# Side-chain changes in a minibinder against a putative pterin-4-alpha-carbinolamine dehydratase

The target was a putative pterin-4-alpha-carbinolamine dehydratase from Roseobacteraceae.

Target sequence: MTELLSRAELNTFVTPLENTGWTRTHDGHALSKTFVFADFVSAFDWMTRVARISQEMNHHPEWTNVYKTVAVTLTTHDANGLTMKDITLAQDMDKAANA

Starting binder sequence: MEEIEVEGIRFTFEALDDDEEDKALLKELVKKVKEWIKEGKDPVEVLIEMRKFFKENGFDPIKFTWSS

Modelled complex:
Amino acid sequence: MTELLSRAELNTFVTPLENTGWTRTHDGHALSKTFVFADFVSAFDWMTRVARISQEMNHHPEWTNVYKTVAVTLTTHDANGLTMKDITLAQDMDKAANA
Amino acid sequence: MEEIEVEGIRFTFEALDDDEEDKALLKELVKKVKEWIKEGKDPVEVLIEMRKFFKENGFDPIKFTWSS
């Protein structure tokens, strides 16, 4: 869970996320996506749902809410790059946004 | 811009316009966040209370950042 993803794992797990709007940022060490909701309340409701997941995983995003948008960056600081925690949280963020 | 730290998480709050009502609500929100932290609420509990605050007061244009 705390190990850097191998090149093969990056290809397997990151490519599908790129298809749902995630991009590799910070020289490939992070994943970023901006989520857009119907309004401010919807964006904040989503943030609250994700925050509970983040607490359960003990893995926290870096994110900024402005009106109906939330700009997200995921990385594993201790690993200086992407781990499965980042992949799992990105997937859960997408899932929560579609619910 | 206001900055508050809870359990290693840095929260920042910024009004997005110069409307006096928006600035007053921001000041009230920041005051409440400080009180919730003093009461022992963790970062997720603070978000839950902020959500209630926004629902009760209507929504104003603010920028909110969570970073660790």

All structures and binding outcomes were computed predictions rather than measurements.

## 1. I9K and M50F

With the starting binder as the current lead, I9K and M50F together sharply lowered predicted affinity. Binder I9, in strand 2, had rested against target H60, and M50, in helix 2, against target F44. The variant could not be placed reliably on the target. Either the new charge or the bulkier ring may have been responsible, and neither was kept.

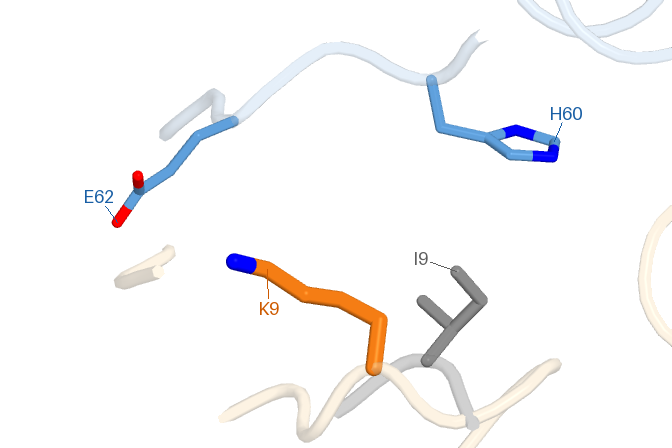
I9K near target H60 and E62, with the variant overlaid on the earlier pose, the old side chain gray, the new one orange and target residues blue. These views use one predicted model apiece and draw its polar contacts as dashes; the description keeps to bonds found in a majority of the models.

## 2. K34R and W66Q

With K34R and W66Q, the modelled binder held the target about as firmly as the current lead. Position 34, in helix 1, made no lasting contact with either side chain. In strand 3, Q66 lost the tryptophan's contact with target A51 but kept the packing and backbone pairing with target W63, adding another hydrogen bond to it. Binder L16 also reached target V66. These gains may have offset the lost ring, but the changes were not retained.

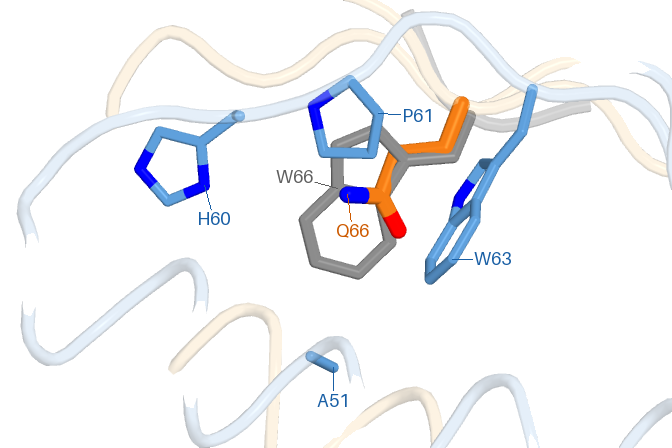
W66Q beside target A51, H60, P61 and W63.

## 3. F64N

The binder bearing F64N was predicted to stick to the target less well than the current lead. In strand 3, F64 had laid its ring against target F44 and M47 while its backbone paired with target N65. Asparagine kept that pairing and added a hydrogen bond to N65, but lost both hydrophobic contacts. The polar gain apparently could not replace them.

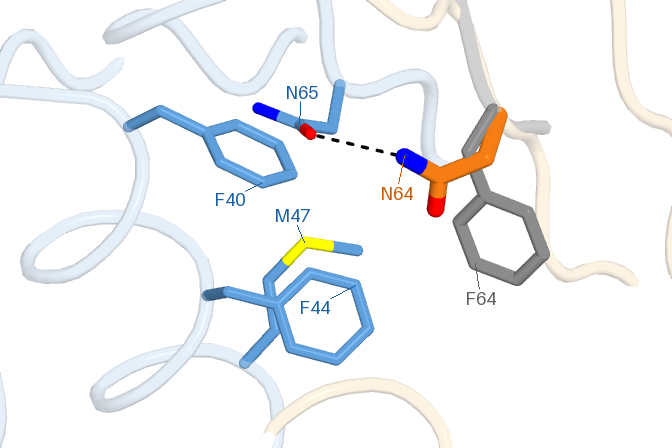
F64N among target F40, F44, M47 and N65.

## 4. D42T

Taken on its own, D42T appeared roughly binding-neutral in the prediction and was not kept. The binder's loop aspartate had hydrogen-bonded to target Q55, whereas threonine found no regular partner. That bond probably contributed little, as is common where water competes for polar groups.

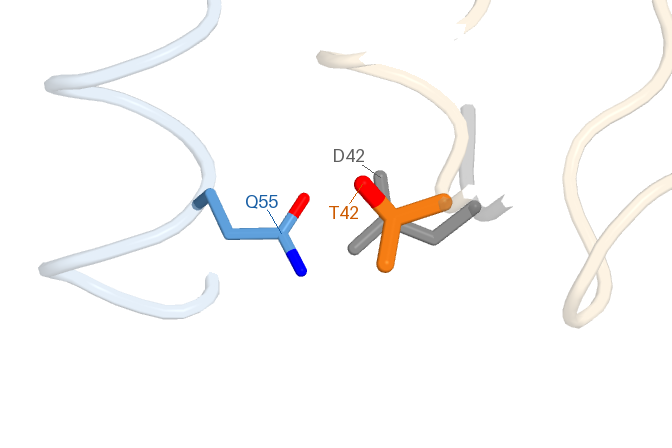
D42T near target Q55.

## 5. L16H

Computed against the current lead, L16H was negative for binding. Binder L16, in a loop, had leaned on target Y67. Histidine preserved the contact and added a hydrogen bond to the tyrosine, so the contacts alone did not explain the decline. Leucine's nonpolar, branched shape may have fitted better.

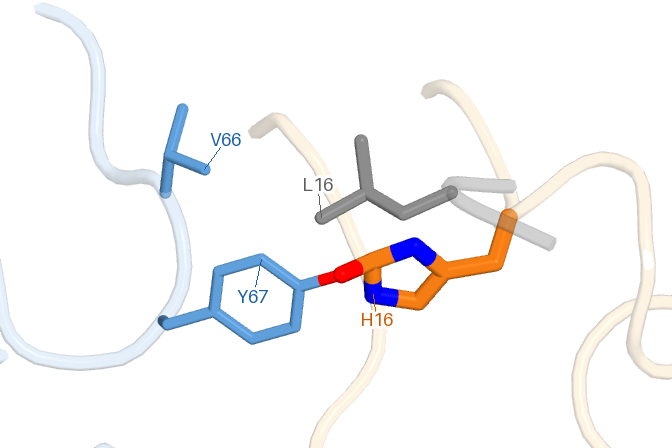
L16H beside target V66 and Y67.

## 6. L16F

Swapped into the current lead, L16F impaired predicted binding. Phenylalanine touched target V66 in place of Y67. Elsewhere, binder W66 gained a backbone hydrogen bond to target W63, and binder S68 met target H60, without rescuing the design. Hydrophobicity alone therefore seemed insufficient at position 16.

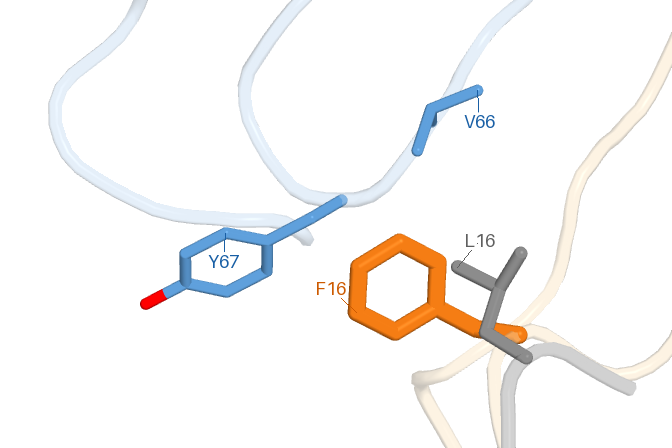
L16F beside target V66 and Y67.

## 7. S67A

Relative to the current lead, S67A left predicted affinity near baseline and was not adopted. Binder S67, in strand 3, had contacted target E62, while alanine only grazed target P61 and E62. The serine hydroxyl appeared dispensable.

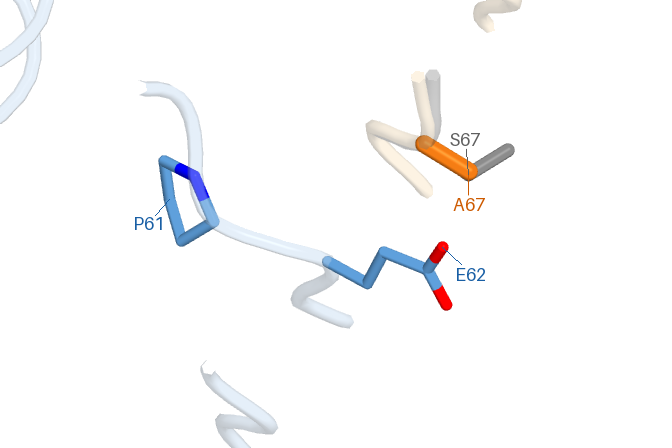
S67A near target P61 and E62.

## 8. T12V

With T12V, the binder was expected to hold the target about as firmly as before. Neither side chain at this strand 2 position engaged the target consistently, although binder L16 picked up target V66. Exchanging a hydroxyl for a methyl away from the interface seemed to matter little, and the current lead stood.

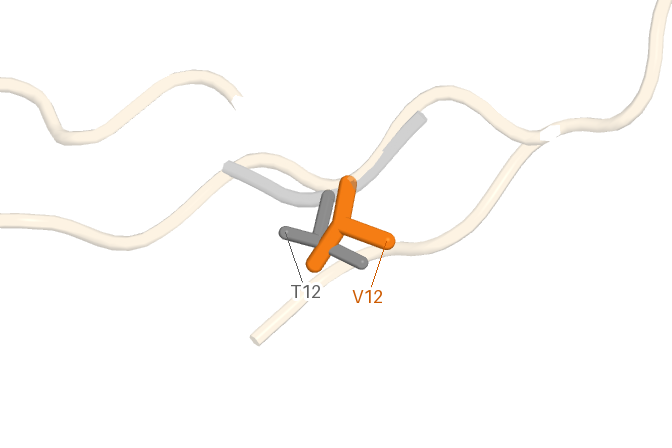
T12V, with no target residue close enough to be drawn.

## 9. K63Y

The binder bearing K63Y stuck less well in the prediction than the current lead. Binder K63, in strand 3, had lain against target T64 and V66, and tyrosine retained only V66. Lysine's long, flexible chain may have spanned the two strand residues more easily than a rigid ring could.

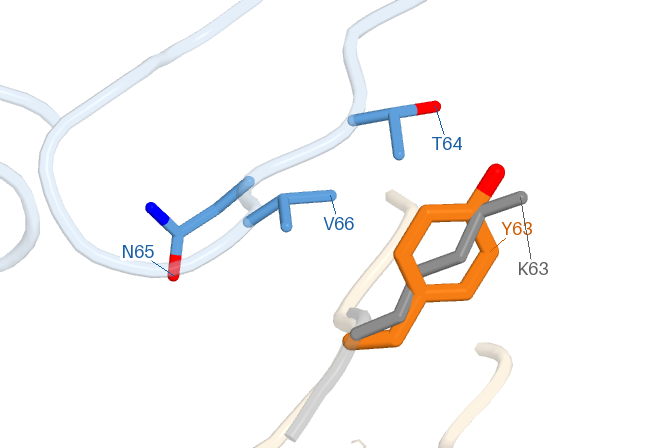
K63Y beside target T64, N65 and V66.

## 10. L16K

By itself, L16K appeared to disfavor binding in the model. Lysine only brushed target Y67, and a new contact between binder P61 and target F40 did not compensate. Like histidine and phenylalanine, lysine fell short of leucine, suggesting a preference for a compact aliphatic group.

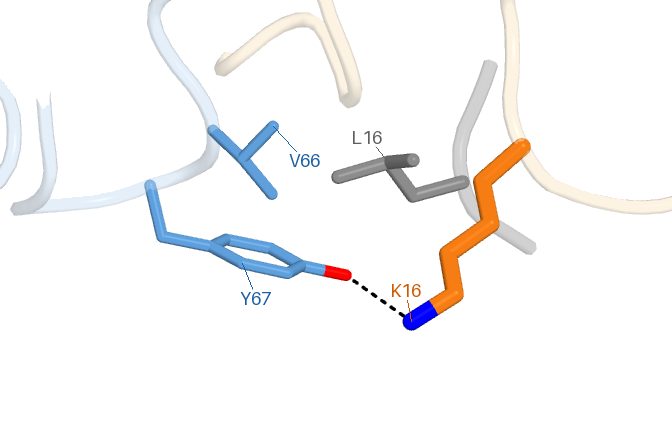
L16K near target V66 and Y67.

## 11. R51L and W66Q

The computed outcome of R51L with W66Q was positive for binding, and this design became the current lead. In helix 2, leucine gave up the arginine's salt bridge to target D45, stayed against target F44 and D45, and reached target T48. Binder I48 also met T48, and binder L16 met target V66. Q66 again traded contact with target A51 for an extra hydrogen bond to target W63.

Because W66Q had been about neutral alongside K34R, closer nonpolar packing around L51 was a plausible source of the gain. R51L was never tested alone, however, so the credit belonged to the pair.

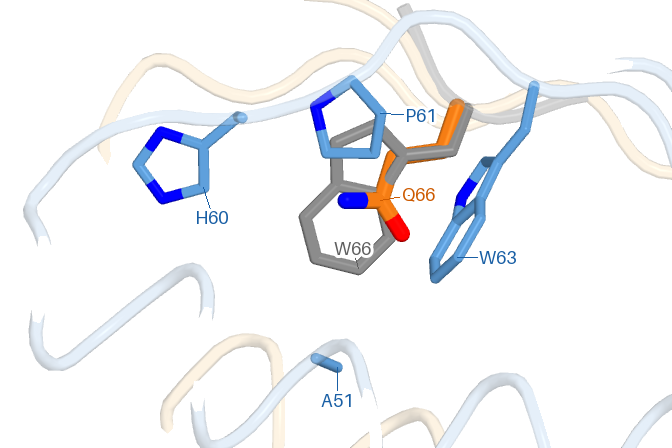
W66Q among target A51, H60, P61 and W63.

## 12. I9L

Introduced into the current lead, I9L boosted predicted binding and was carried forward. Leucine contacted target H60, as isoleucine had, while hydrogen bonds from binder D42 to target Q55 and from binder Q66 to target W63 disappeared. The contacts did not account for the gain, though leucine's different branching may have suited the histidine ring.

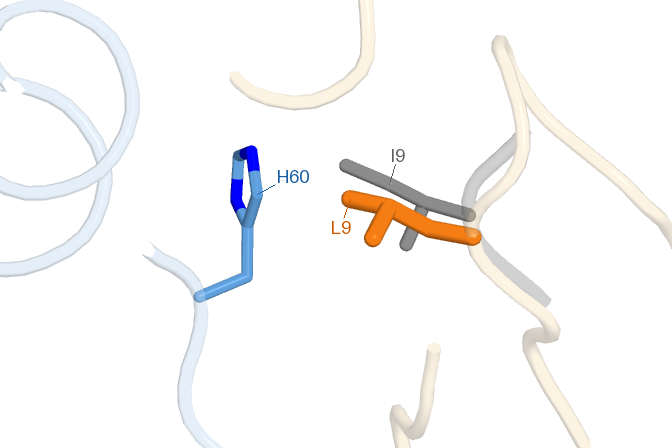
I9L beside target H60.

## 13. F64S

Against the current lead, F64S greatly lowered predicted affinity, and no dependable binding arrangement emerged. Serine removed the ring that had covered target F44 and M47. Together with F64N, this suggested that strand pairing with target N65 needed the support of a large hydrophobic side chain.

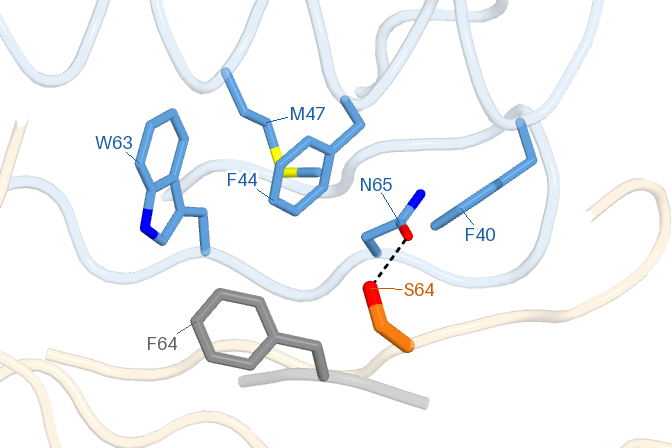
F64S among target F40, F44, M47, W63 and N65.

## 14. D60E

With D60E, the modelled binder held the target more firmly, and it became the current lead. In the preceding design, the binder's loop residue D60 had touched target F40 and Y67, whereas the longer glutamate made no persistent contact. Instead, binder F59 met F40 and binder P61 met Y67. Binder Q66 regained its hydrogen bond to target W63, while binder L16 lost target V66. The benefit may have been indirect, with the loop presenting nonpolar residues to the aromatic rings in place of a carboxylate.

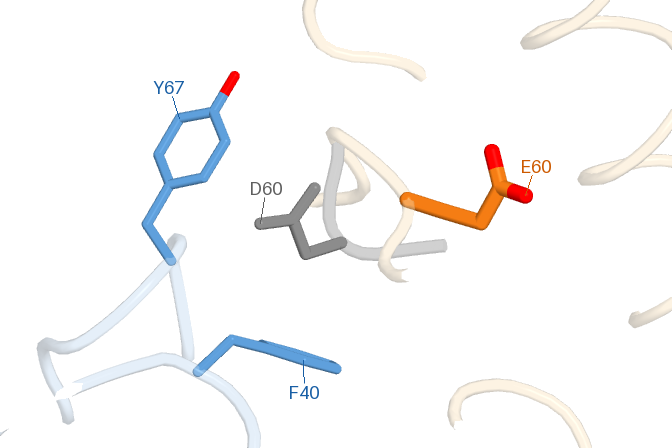
D60E near target F40 and Y67.

## 15. L51F and F54V

The binder bearing L51F and F54V was predicted to stick far less well than the current lead. In helix 2, F51 kept target F44 but exchanged target D45 for V41, while the smaller V54 kept target F40 and lost F44. Binder F64 also lost F44, F59 ceded F40 to E60, and Q66 lost a hydrogen bond to target W63. Moving the ring along the helix probably disrupted the packing around F44, though neither change could be blamed individually.

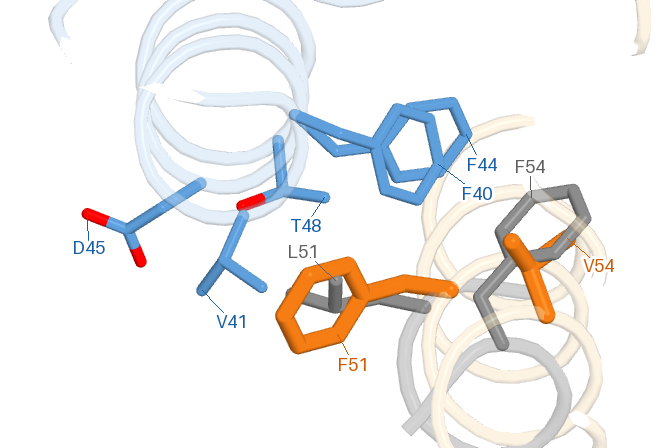
L51F and F54V facing target F40, V41, F44, D45 and T48.

## 16. L16F

Taken on its own in the updated lead, L16F appeared to strongly disfavor predicted binding. Phenylalanine lost target Y67 and this time found no stable alternative. Binder E60 replaced F59 at target F40, and binder Q66 lost a hydrogen bond to the backbone of target P61. The ring again seemed a poor fit where leucine had sat.

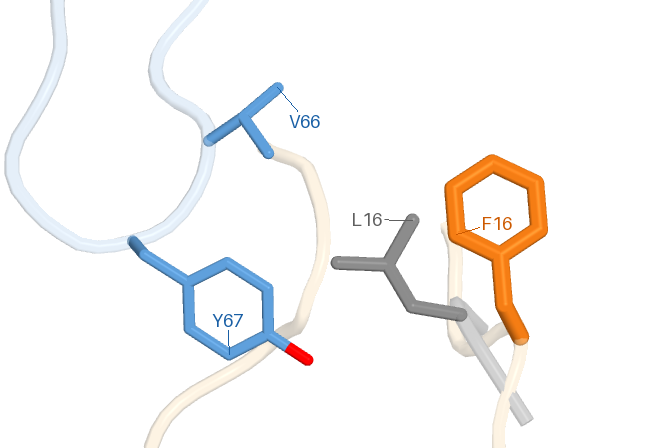
L16F near target V66 and Y67.

## 17. P61A

Computed against the current lead, P61A was positive for binding and was retained. The binder's loop proline had pressed against target Y67, which alanine only skimmed. Binder L16 regained target V66, and binder E60 contacted target F40 and Y67 as F59 left F40. Removing proline's backbone constraint may have let the loop settle differently. The same exchange of F59 for E60 had occurred in weaker designs, so it did not itself explain the gain.

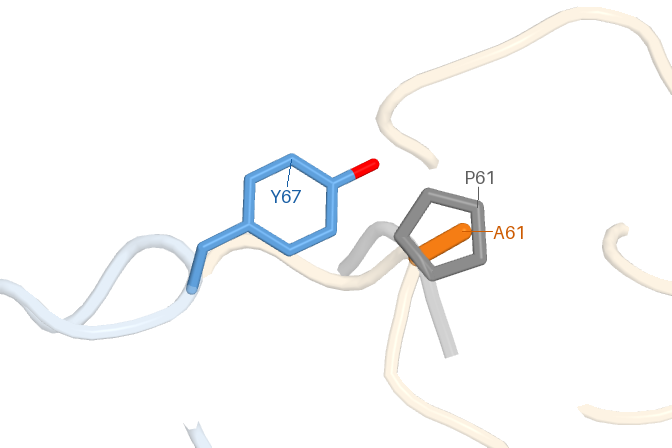
P61A beside target Y67.

## 18. S67N

Swapped into the current lead, S67N did not appreciably alter predicted binding and was not kept. Serine by then made only marginal contact with target E62, as did asparagine. As with S67A, this side chain appeared to contribute little.

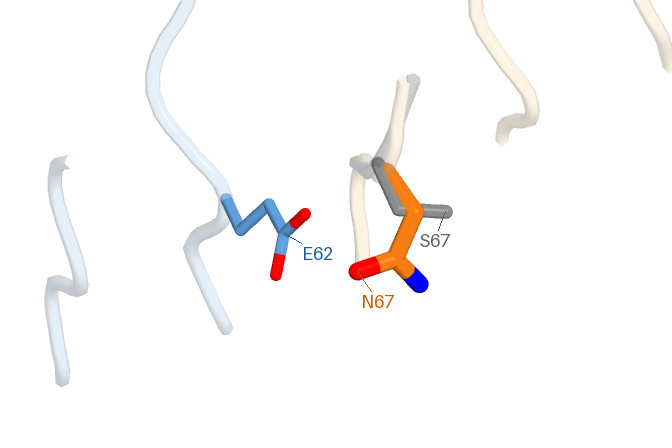
S67N near target E62.

## Final design and target preferences

Design 17 was the best overall, carrying I9L, R51L, D60E, P61A and W66Q. Its predicted binding was far better than that of the starting binder, and its interface was modelled with confidence.

Final binder sequence: MEEIEVEGLRFTFEALDDDEEDKALLKELVKKVKEWIKEGKDPVEVLIEMLKFFKENGFEAIKFTQSS

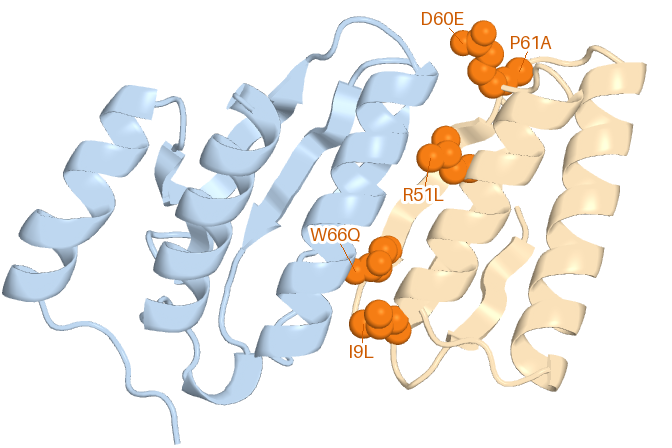
The final complex, with the target pale blue, the binder pale orange and side chains that differ from the start shown as orange spheres.

The predictions favored hydrophobic coverage of the target helix bearing F40, F44 and M47. Binder L47, M50, L51, F54 and F64 converged on target F44, with the ring at 64 the most clearly supported. Binder I48 covered target T48, and V44 lay against target A51, R52 and Q55.

Alongside this patch, binder strand 3 paired with the target strand through backbone hydrogen bonds from F64 to N65 and from Q66 to W63. Binder T65 hydrogen-bonded to target T64, and flexible lysine was preferred to tyrosine at 63. At the target's loops, the predictions favored leucine at binder 9, against H60, and at binder 16, against Y67 and neighboring V66. Glutamate at 60 and alanine at 61 suited the binder loop facing target F40 and Y67, while positions 12, 42 and 67 tolerated the changes tried.

The models argued against small polar residues at binder 64, rings or lysine at 16, and the pairs I9K with M50F and L51F with F54V. Overall, they favored well-fitted nonpolar side chains beside a paired strand, and an added hydrogen bond did not make up for giving up that fit at 16 or 64.